User: The target is the DUF6876 domain-containing protein from Ottowia, or possibly one domain of it. The binder is a 63-residue minibinder. Here are the two chains.
Target sequence: MDTTEDLAALLSQHTNSEQIYHHPDVASFCYTEGAKAFFQHAGAGAAWLRDLLATNARVRDGVMAAPYPCKVLMIVTDSRSRADAGQSLGSGQRSALITVSEELEWDYMCDDEHAGLGVPSSVFFGAEIDDTDCPVGAWTFYLASTDGRKGMILALASEVA
Starting binder sequence: MEEELKKEFKKLKKELKEQYKEYKKKNPEASGSILDDKLLEAYAKLLRVLIDIEEARRRRRRR

A model of the two together, with the target as the first chain:
């Protein structure tokens, strides 16, 4: 996908996913058809997010301990904007910040609860990538333990609402 | 150090709320995925502080 609007429109089509896919190297990590669409269309490096979430022990421990689905937030920004802060970054590169938090720790920023921009009060995992092809924007997912707490499943926020 | 980070978090959250309210007035149909560059940078900065707070808490628990 070349633009944030194109990717967001594609992802919004996924509101009820019946197909589940397994991570090629971590069979206990699953993802919905909507999450697969993100990995296929959000740039060449988008599989990195899948692999990070599937293999990181802090992610697994936090998700397995949570009574409800966790939220994954991927914030993609233009490297040019960061250059204004005096940092030297690669030309035309985007960077991503990834956080995982429990849903109950979210605070929504306007009277329009759950429809507006939310901020977690804490996170149990964070990571940053200096280089991604993912479109600029705020991309939200749910990550939950499977039945029996033996694995995880990643879904688009629109698939769980 | 953790206390300083918590103060910075509260400041950045207030600033982000103000910026988001102004953004929504100008863009009432905007989704949470489509934000201008300035708003995205403010959001990222706030989340980095949250990560720093969590790392500070983990260092205290390991002692």
């Amino acid at each position: 996908m070349d633009t944030t609007e194109d990717l967001a429109a594609l992802l919004s089509q996924h509101t009820n996913s019946e197909q589940i896919y397994h991570h090629p190297d971590v069979a206990s990590f699953c993802y919905t058809e909507g999450a697969k669409a993100f990995f296929q269309h959000a740039g060449a490096g988008a599989a990195w997010l899948r692999d990070l979430l599937a293999t990181n022990a802090r992610v697994r421990d936090g998700v397995m301990a949570a009574p409800y689905p966790c939220k994954v937030l991927m914030i993609v920004t233009d490297s040019r904007s960061r250059a204004d802060a005096g940092q030297s970054l690669g030309s035309g590169q985007r960077s991503a910040l990834i956080t995982v938090s429990e849903e109950l720790e979210w605070d929504y920023m306007c009277d329009d609860e759950h429809a507006g921009l939310g901020v977690p009060s804490s996170v149990f995992f964070g990571a940053e990538i200096d280089d991604t092809d993912c479109p600029v924007g705020a991309w939200t997912f749910y990550l939950a333990s499977t039945d029996g707490r033996k694995g995880m499943i990643l879904a688009l926020a629109s698939e769980v609402a | 150090m953790e206390e300083e980070l918590k103060k910075e978090f509260k400041k950045l959250k207030k600033e982000l709320k103000e910026q988001y309210k102004e953004y929504k007035k100008k863009n009432p149909e905007a989704s949470g995925s489509i934000l201008d560059d300035k708003l995205l940078e403010a959001y990222a900065k706030l989340l980095r502080v949250l990560i720093d707070i969590e790392e500070a808490r983990r260092r205290r628990r390991r002692r």
What does the binder face on this target?

Reply: Mostly a greasy patch on strands, with target residues L73, I75, L97, L117 and V119, bordered by loops. Acidic E105, D107 and E128 lie around it, and so does basic R58. Two binder helices and the loop between them cover this site: F9, K13, L16 and Y20 from helix 1, S33 and I34 from the loop, and L40, Y43, L47, R48 and their neighbours from helix 2. Everything here, structures and outcomes alike, is a model's prediction that no experiment has tested. The starting design is the first reference.

User: Step 1 is L35Y/L40Y. What do those leucines do?

Reply: Binder L35, in the loop, only grazes target L117, while L40, on helix 2, packs against target G137. The double mutant is about equal to the reference as a predicted binder, so the reference stays. Y35 gains a hydrogen bond to the backbone of target D78 and touches V136 and G137; Y40 reaches G137 and A138. Contacts lost elsewhere, including binder S33's backbone bond with target A138, may offset those gains.

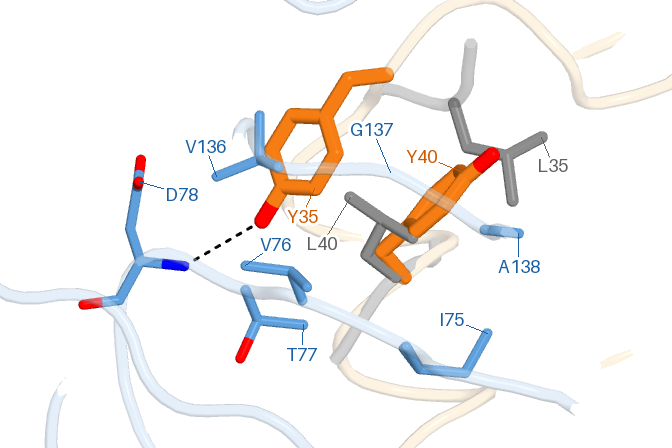
L35Y/L40Y beside target D78, V136, G137 and A138, with old side chains gray, new ones orange and target residues blue. Each close-up shows one of several predicted models, with close polar atoms joined by dashes; the text follows the consensus of the predictions, so the two can differ.

User: Step 2 is Y20W/R58L. What is at stake?

Reply: Binder Y20 packs on target C110, G116 and L117 and hydrogen-bonds to L117's backbone. Binder R58 sits by the target's own R58, a like charge, and bonds to the backbone of target F124. The pair makes no real difference to predicted binding, and neither mutation is kept. W20 still covers G116 and L117 and bonds to M109's backbone instead, so another large aromatic side chain probably suits this spot. L58 keeps only its packing on target R58.

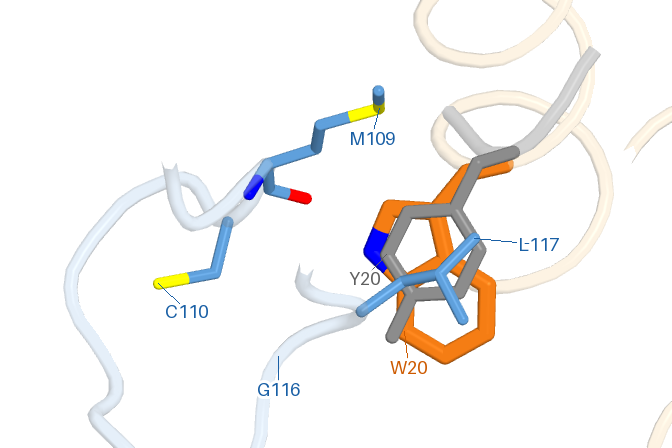
Y20W beside target M109, C110, G116 and L117.

User: Step 3 trims two helix 2 side chains, L50A/I51V. What do they touch?

Reply: Binder L50 packs on target P120, S121 and V123; I51 packs on L97, T99 and G126. With both mutations the design is a better predicted binder and becomes the new reference. A50 keeps only V123 and V51 only G126, so local contact shrinks. Smaller side chains may let the helix settle better: binder Y43 now also reaches target M109, and K13 reaches V119. The two mutations can't be separated.

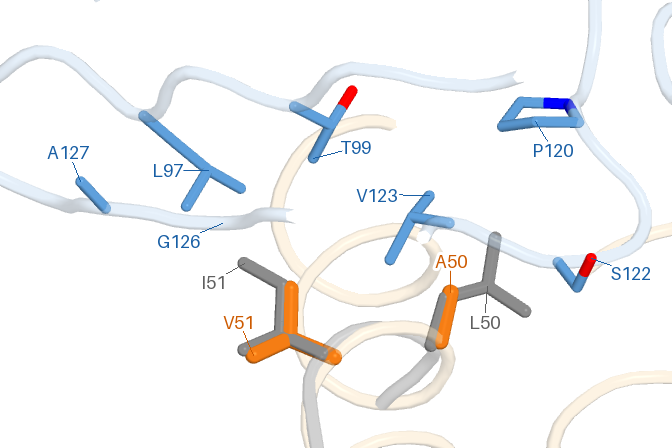
L50A/I51V beside target L97, T99, P120, V123 and G126.

User: Step 4 is Y20K/S33F/L40W/Y43R, on that new reference. What are the old roles?

Reply: Binder Y20 packs on target M109 and C110, and L40 on G137. S33 hydrogen-bonds with A138 and packs on W139. Y43 covers L73, I75, M109 and L117 and bonds to G118's backbone. The quadruple mutant is a far poorer predicted binder, so the reference stands. The model finds no trustworthy placement, leaving no new contacts to describe. Putting charge at position 43, against a greasy patch, is a likely problem, but the four mutations share the blame.

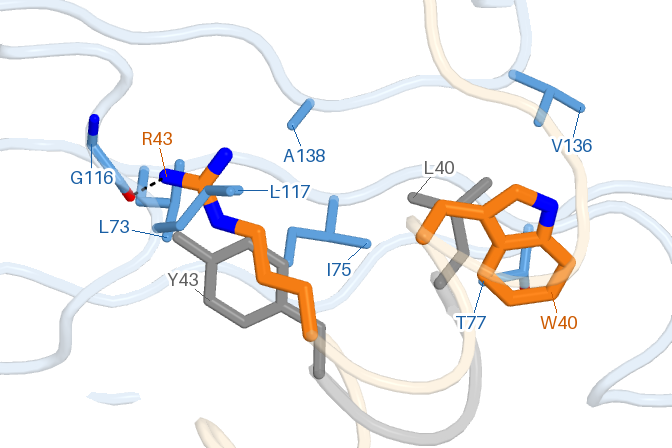
L40W/Y43R beside target L73, I75, L117, V136 and A138.

User: Step 5 is K13I/I34E/L40F/Y43G. What do these positions do in the reference?

Reply: Binder K13 forms a salt bridge with target D107, I34 packs on E5, L40 on G137, and Y43 fills the same greasy patch as before. This is a far poorer predicted binder, and nothing is carried forward. Again no reliable interface emerges. G43 has no side chain to cover the patch, and E34 would put a negative charge near target E5; either could contribute.

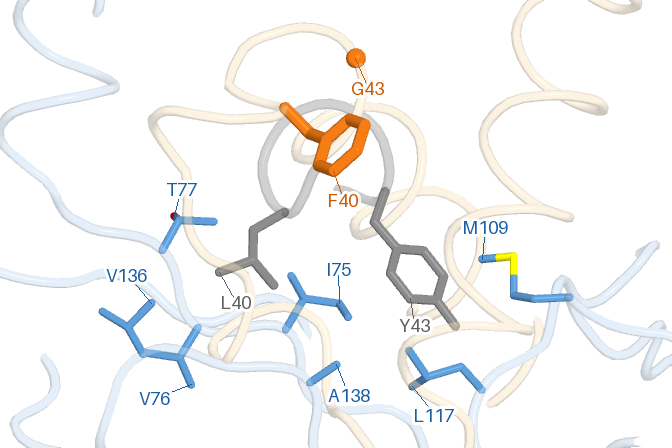
L40F/Y43G, laid onto the earlier design's pose, beside target I75, L117, V136 and A138.

User: Step 6 is L16S/Y20E/L46M/R48P. What does each residue contact?

Reply: Binder L16 packs on target M109, Y20 on M109 and C110, and L46 on V119. R48 packs on L97 and pairs with acidic E128, though target R82 is also near. The result is a far poorer predicted binder; the reference is unchanged. The prediction gives no dependable pose. Proline generally fits badly inside a helix and can't replace arginine's charge, so R48P is a plausible contributor, not a proven one.

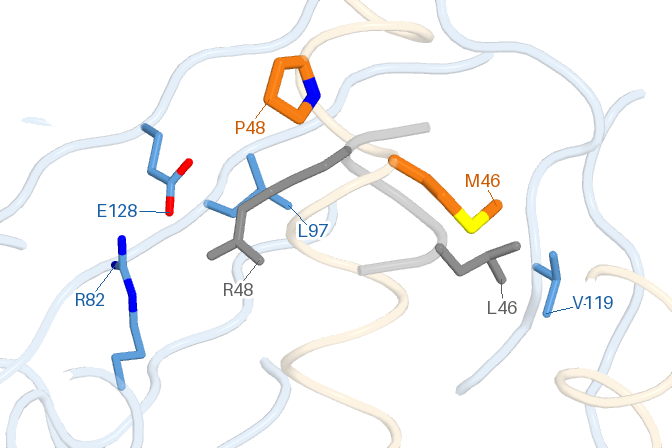
L46M/R48P, laid onto the earlier design's pose, beside target R82, L97, V119 and E128.

User: Step 7 is L16V/E41D/R48M/A50I. What is there now?

Reply: Binder L16 packs on target M109, E41 on T77 and A50 on V123, while R48 holds its salt bridge with E128. Together the mutations give a poorer predicted binder, and the reference remains. V16 keeps M109, and I50 gains P120 and S122. M48 still touches L97 and E128 but, being uncharged, loses the salt bridge, which may outweigh the added packing.

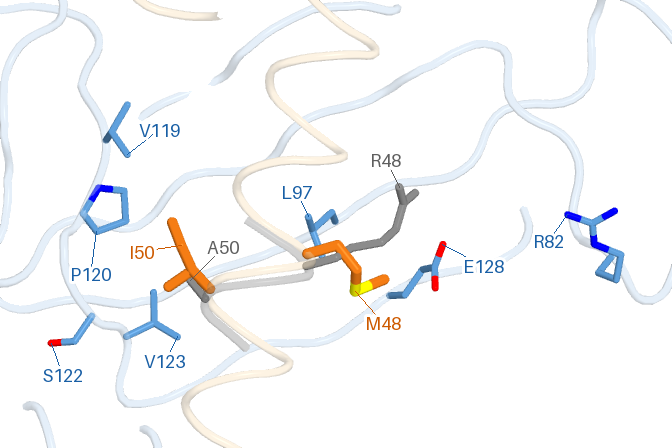
R48M/A50I beside target L97, P120, S122, V123 and E128.

User: Step 8 is G32N/D37L/L39V/A44V. Do those residues touch the target?

Reply: Hardly. Binder G32 grazes target L117 and A138, A44 grazes I75 and L97, and D37 and L39 have no steady contact. The combination is a better predicted binder, and all four mutations join the reference. N32 now packs on A115 and V44 on I75, where a larger greasy side chain plausibly helps. L37 only brushes T77 and D78, and V39 touches nothing steadily, so contacts don't explain their share. Binder K13 now pairs with target E105 rather than D107.

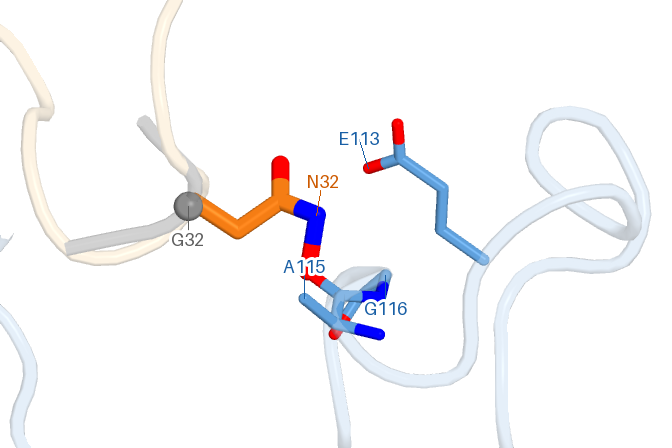
G32N beside target E113, A115 and G116.

User: Step 9 is S33P/Y43F/R48Q/E54N, on the updated reference. What do the old residues hold?

Reply: Binder S33 bonds with target A138 and packs on W139. Y43 packs on L73, I75 and L117 and bonds to G118's backbone; R48 pairs with E128; E54 packs on F124. The mutant is a far poorer predicted binder and is dropped. Much of the packing survives, and N54 even bonds to F124's backbone. But F43 can't make tyrosine's hydrogen bond, and Q48 has no charge for E128. Those polar losses may matter, though their shares are unknown.

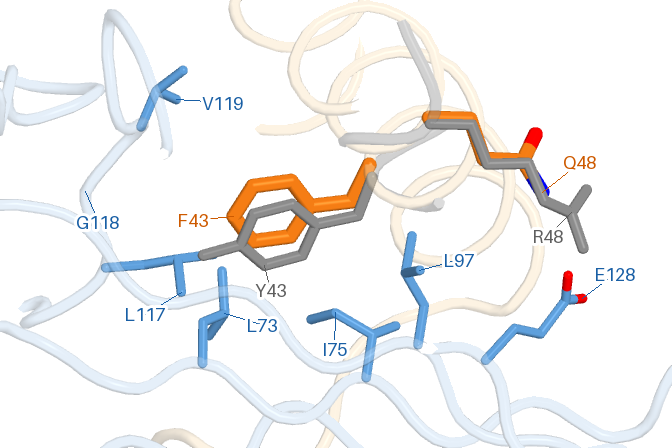
Y43F/R48Q beside target L73, I75, L117, G118 and E128.

User: Step 10 is K13R/I34F/R48E/E54Q. What does the reference have there?

Reply: Binder K13 pairs with target E105 and packs on V119, I34 packs on E5, R48 pairs with E128, and E54 packs on F124. This too is a far poorer predicted binder, so the reference holds. R13 pairs with D107, F34 moves to G116 and L117, and Q54 touches V123. E48 now faces E128 with the same charge, a probable source of repulsion. Binder S33 also loses its contacts with A138 and W139.

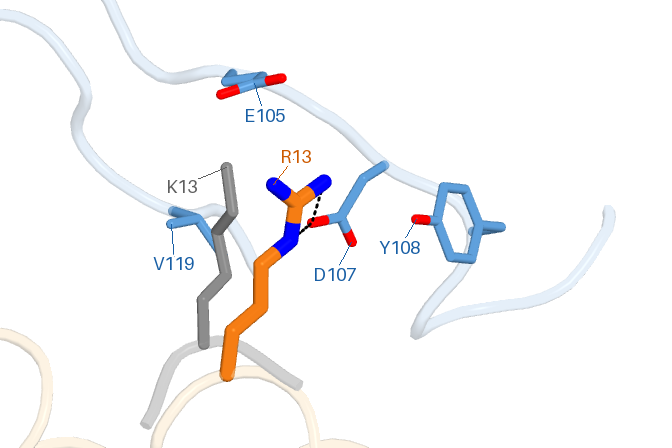
K13R beside target E105, D107, Y108 and V119.

User: Step 11 is S33L/I34Y/A50E/R58W. What do they replace?

Reply: Binder S33 bonds with target A138, I34 packs on E5, A50 on V123, and R58 bonds to F124's backbone. The outcome is a far poorer predicted binder, with the reference kept. No clear binding arrangement is predicted. E50 would bring charge to greasy V123, one possible reason among four mutations.

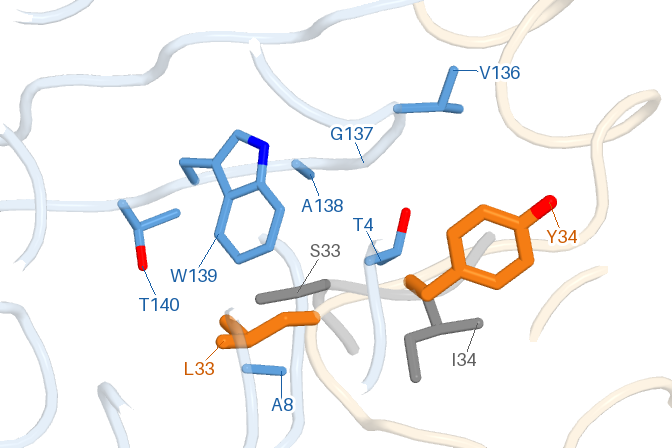
S33L/I34Y beside target T4, A8, A138 and W139.

User: Step 12 is F9Y/L40K. What are their current contacts?

Reply: Binder F9 packs on target S121 and L40 on G137. Predicted binding becomes far poorer, and neither mutation is kept. Y9 bonds to P120's backbone, while K40 packs on T77 and V136. Placing a charged lysine by V136 may be costly, but the contacts alone don't account for so large a drop.

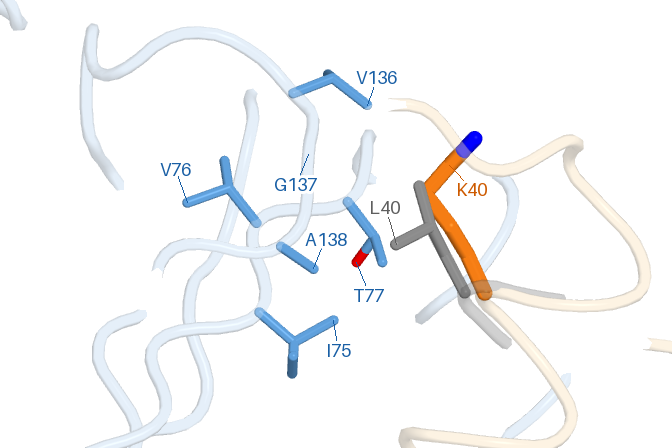
L40K beside target T77, V136, G137 and A138.

User: Step 13 is I34V/R48F. What changes chemically?

Reply: I34V shortens a greasy side chain that packs on target E5; R48F swaps the partner of acidic E128 for an uncharged aromatic. The pair is a far poorer predicted binder, leaving the reference in place. The model offers no settled pose. Losing the charge opposite E128 is the likelier cause, but this step can't separate the two.

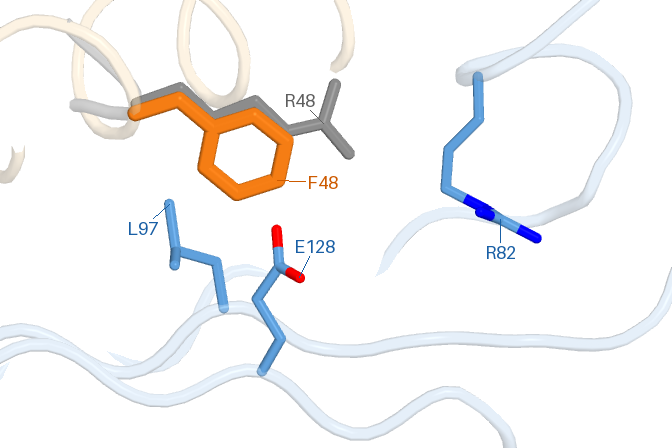
R48F beside target R82, L97 and E128.

User: Step 14 puts I34V with R57K instead. What does R57 do?

Reply: Binder R57 merely grazes target S122, and I34 still packs on E5. As a predicted binder this design is level with the reference, which stays. V34 packs on T4 and E5, so a slightly smaller greasy residue appears to serve. That makes R48F the main suspect in step 13.

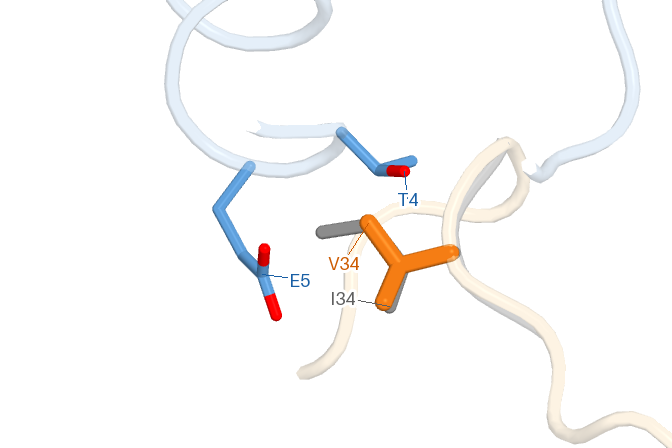
I34V beside target T4 and E5.

User: Step 15 is K17P/L37F. Are these contact residues?

Reply: Only weakly: binder K17 grazes target E105, and L37 grazes T77 and D78. Even so, the mutant is a far poorer predicted binder and is set aside. The whole pose shifts: P17 packs on Y108 and M109, F37 on L89, and binder L16 loses L117. A proline within helix 1 could well disturb it, though L37F may contribute.

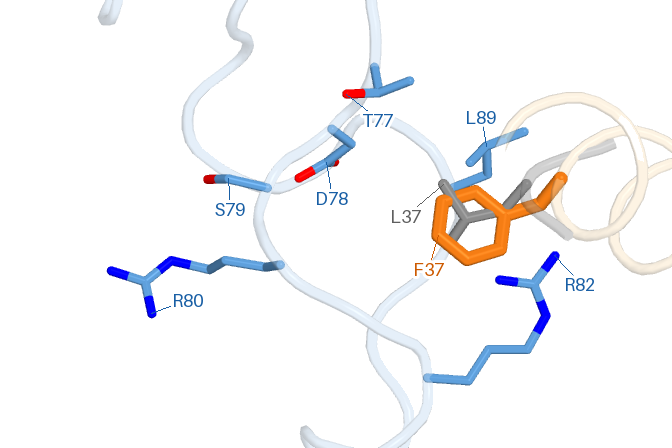
L37F beside target T77, D78 and L89.

User: Step 16 is F9W/S31Y. What is the starting point?

Reply: Binder F9 packs on target S121, and S31 barely meets A8. The double mutant is a far poorer predicted binder; the reference is retained. W9 gains V119, P120 and a bond to P120's backbone, yet binder S33 loses its hydrogen bonds with target A138. More contact at one position may not repay that loss.

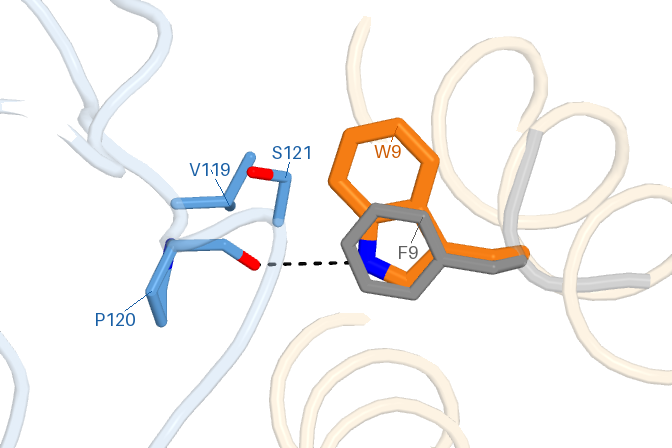
F9W beside target V119, P120 and S121.

User: Step 17 is Y20K/L47I. What do these two cover?

Reply: Binder Y20 packs on target C110 and L117; L47 packs on L73, I75, L97, T99 and P120. Predicted binding is far poorer, and the reference survives. No usable pose results. Lysine lacks tyrosine's aromatic ring and adds charge beside L117, a likely handicap, but L47I is untested alone.

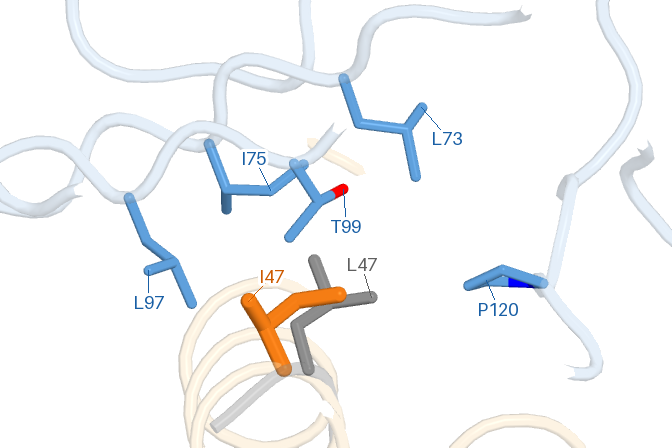
L47I, laid onto the earlier design's pose, beside target L73, I75, L97, T99 and P120.

User: Which design is best overall?

Reply: The reference from step 8, carrying L50A/I51V and G32N/D37L/L39V/A44V. It is a far better predicted binder than the starting design.
Best design sequence: MEEELKKEFKKLKKELKEQYKEYKKKNPEASNSILDLKVLEAYVKLLRVAVDIEEARRRRRRR

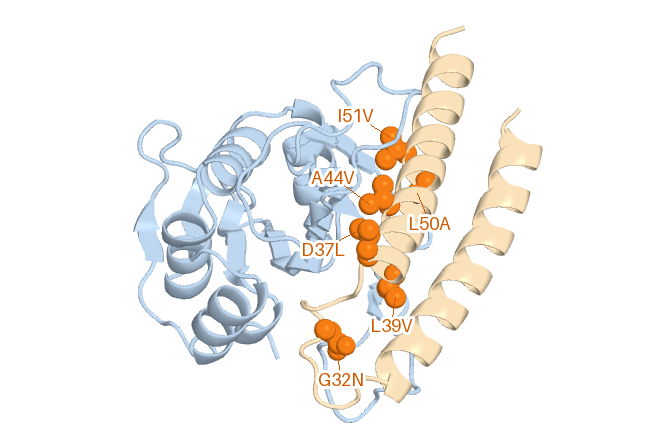
The whole complex, target pale blue and binder pale orange, with side chains that differ from the start as orange spheres.

User: What does this target want from a binder?

Reply: The predictions favor a greasy centre with a few well-placed polar contacts. At the centre, binder Y43 and L47 cover target L73, I75 and their neighbours. Y43 also bonds to G118's backbone, and R, G and F there all appear in far poorer designs. Position 20 tolerates W in place of Y, whereas designs with K or E fail.

Position 48 wants arginine opposite target E128: all five replacements (P, M, Q, E and F) come with poorer predictions, and R48F is the clearest case because I34V is harmless in step 14. K13 also suits an acidic neighbourhood, though K13R appears in a failing group, so charge alone may not suffice.

In the loop, keep S33 for its bonds with target A138, and a modest greasy residue, I or V, at 34. At 50 and 51, small A and V do better together than L and I. V44 and N32 add contact, but their separate value is unknown. Position 40 accepts L, or Y alongside L35Y; designs with F, W or K there fare far worse, as do those with Y or W at 9.

Avoid charge against the greasy patch, acid facing E128, and proline within the helices. Most of these mutations were tried in groups, so treat single-position lessons as leads, not proof.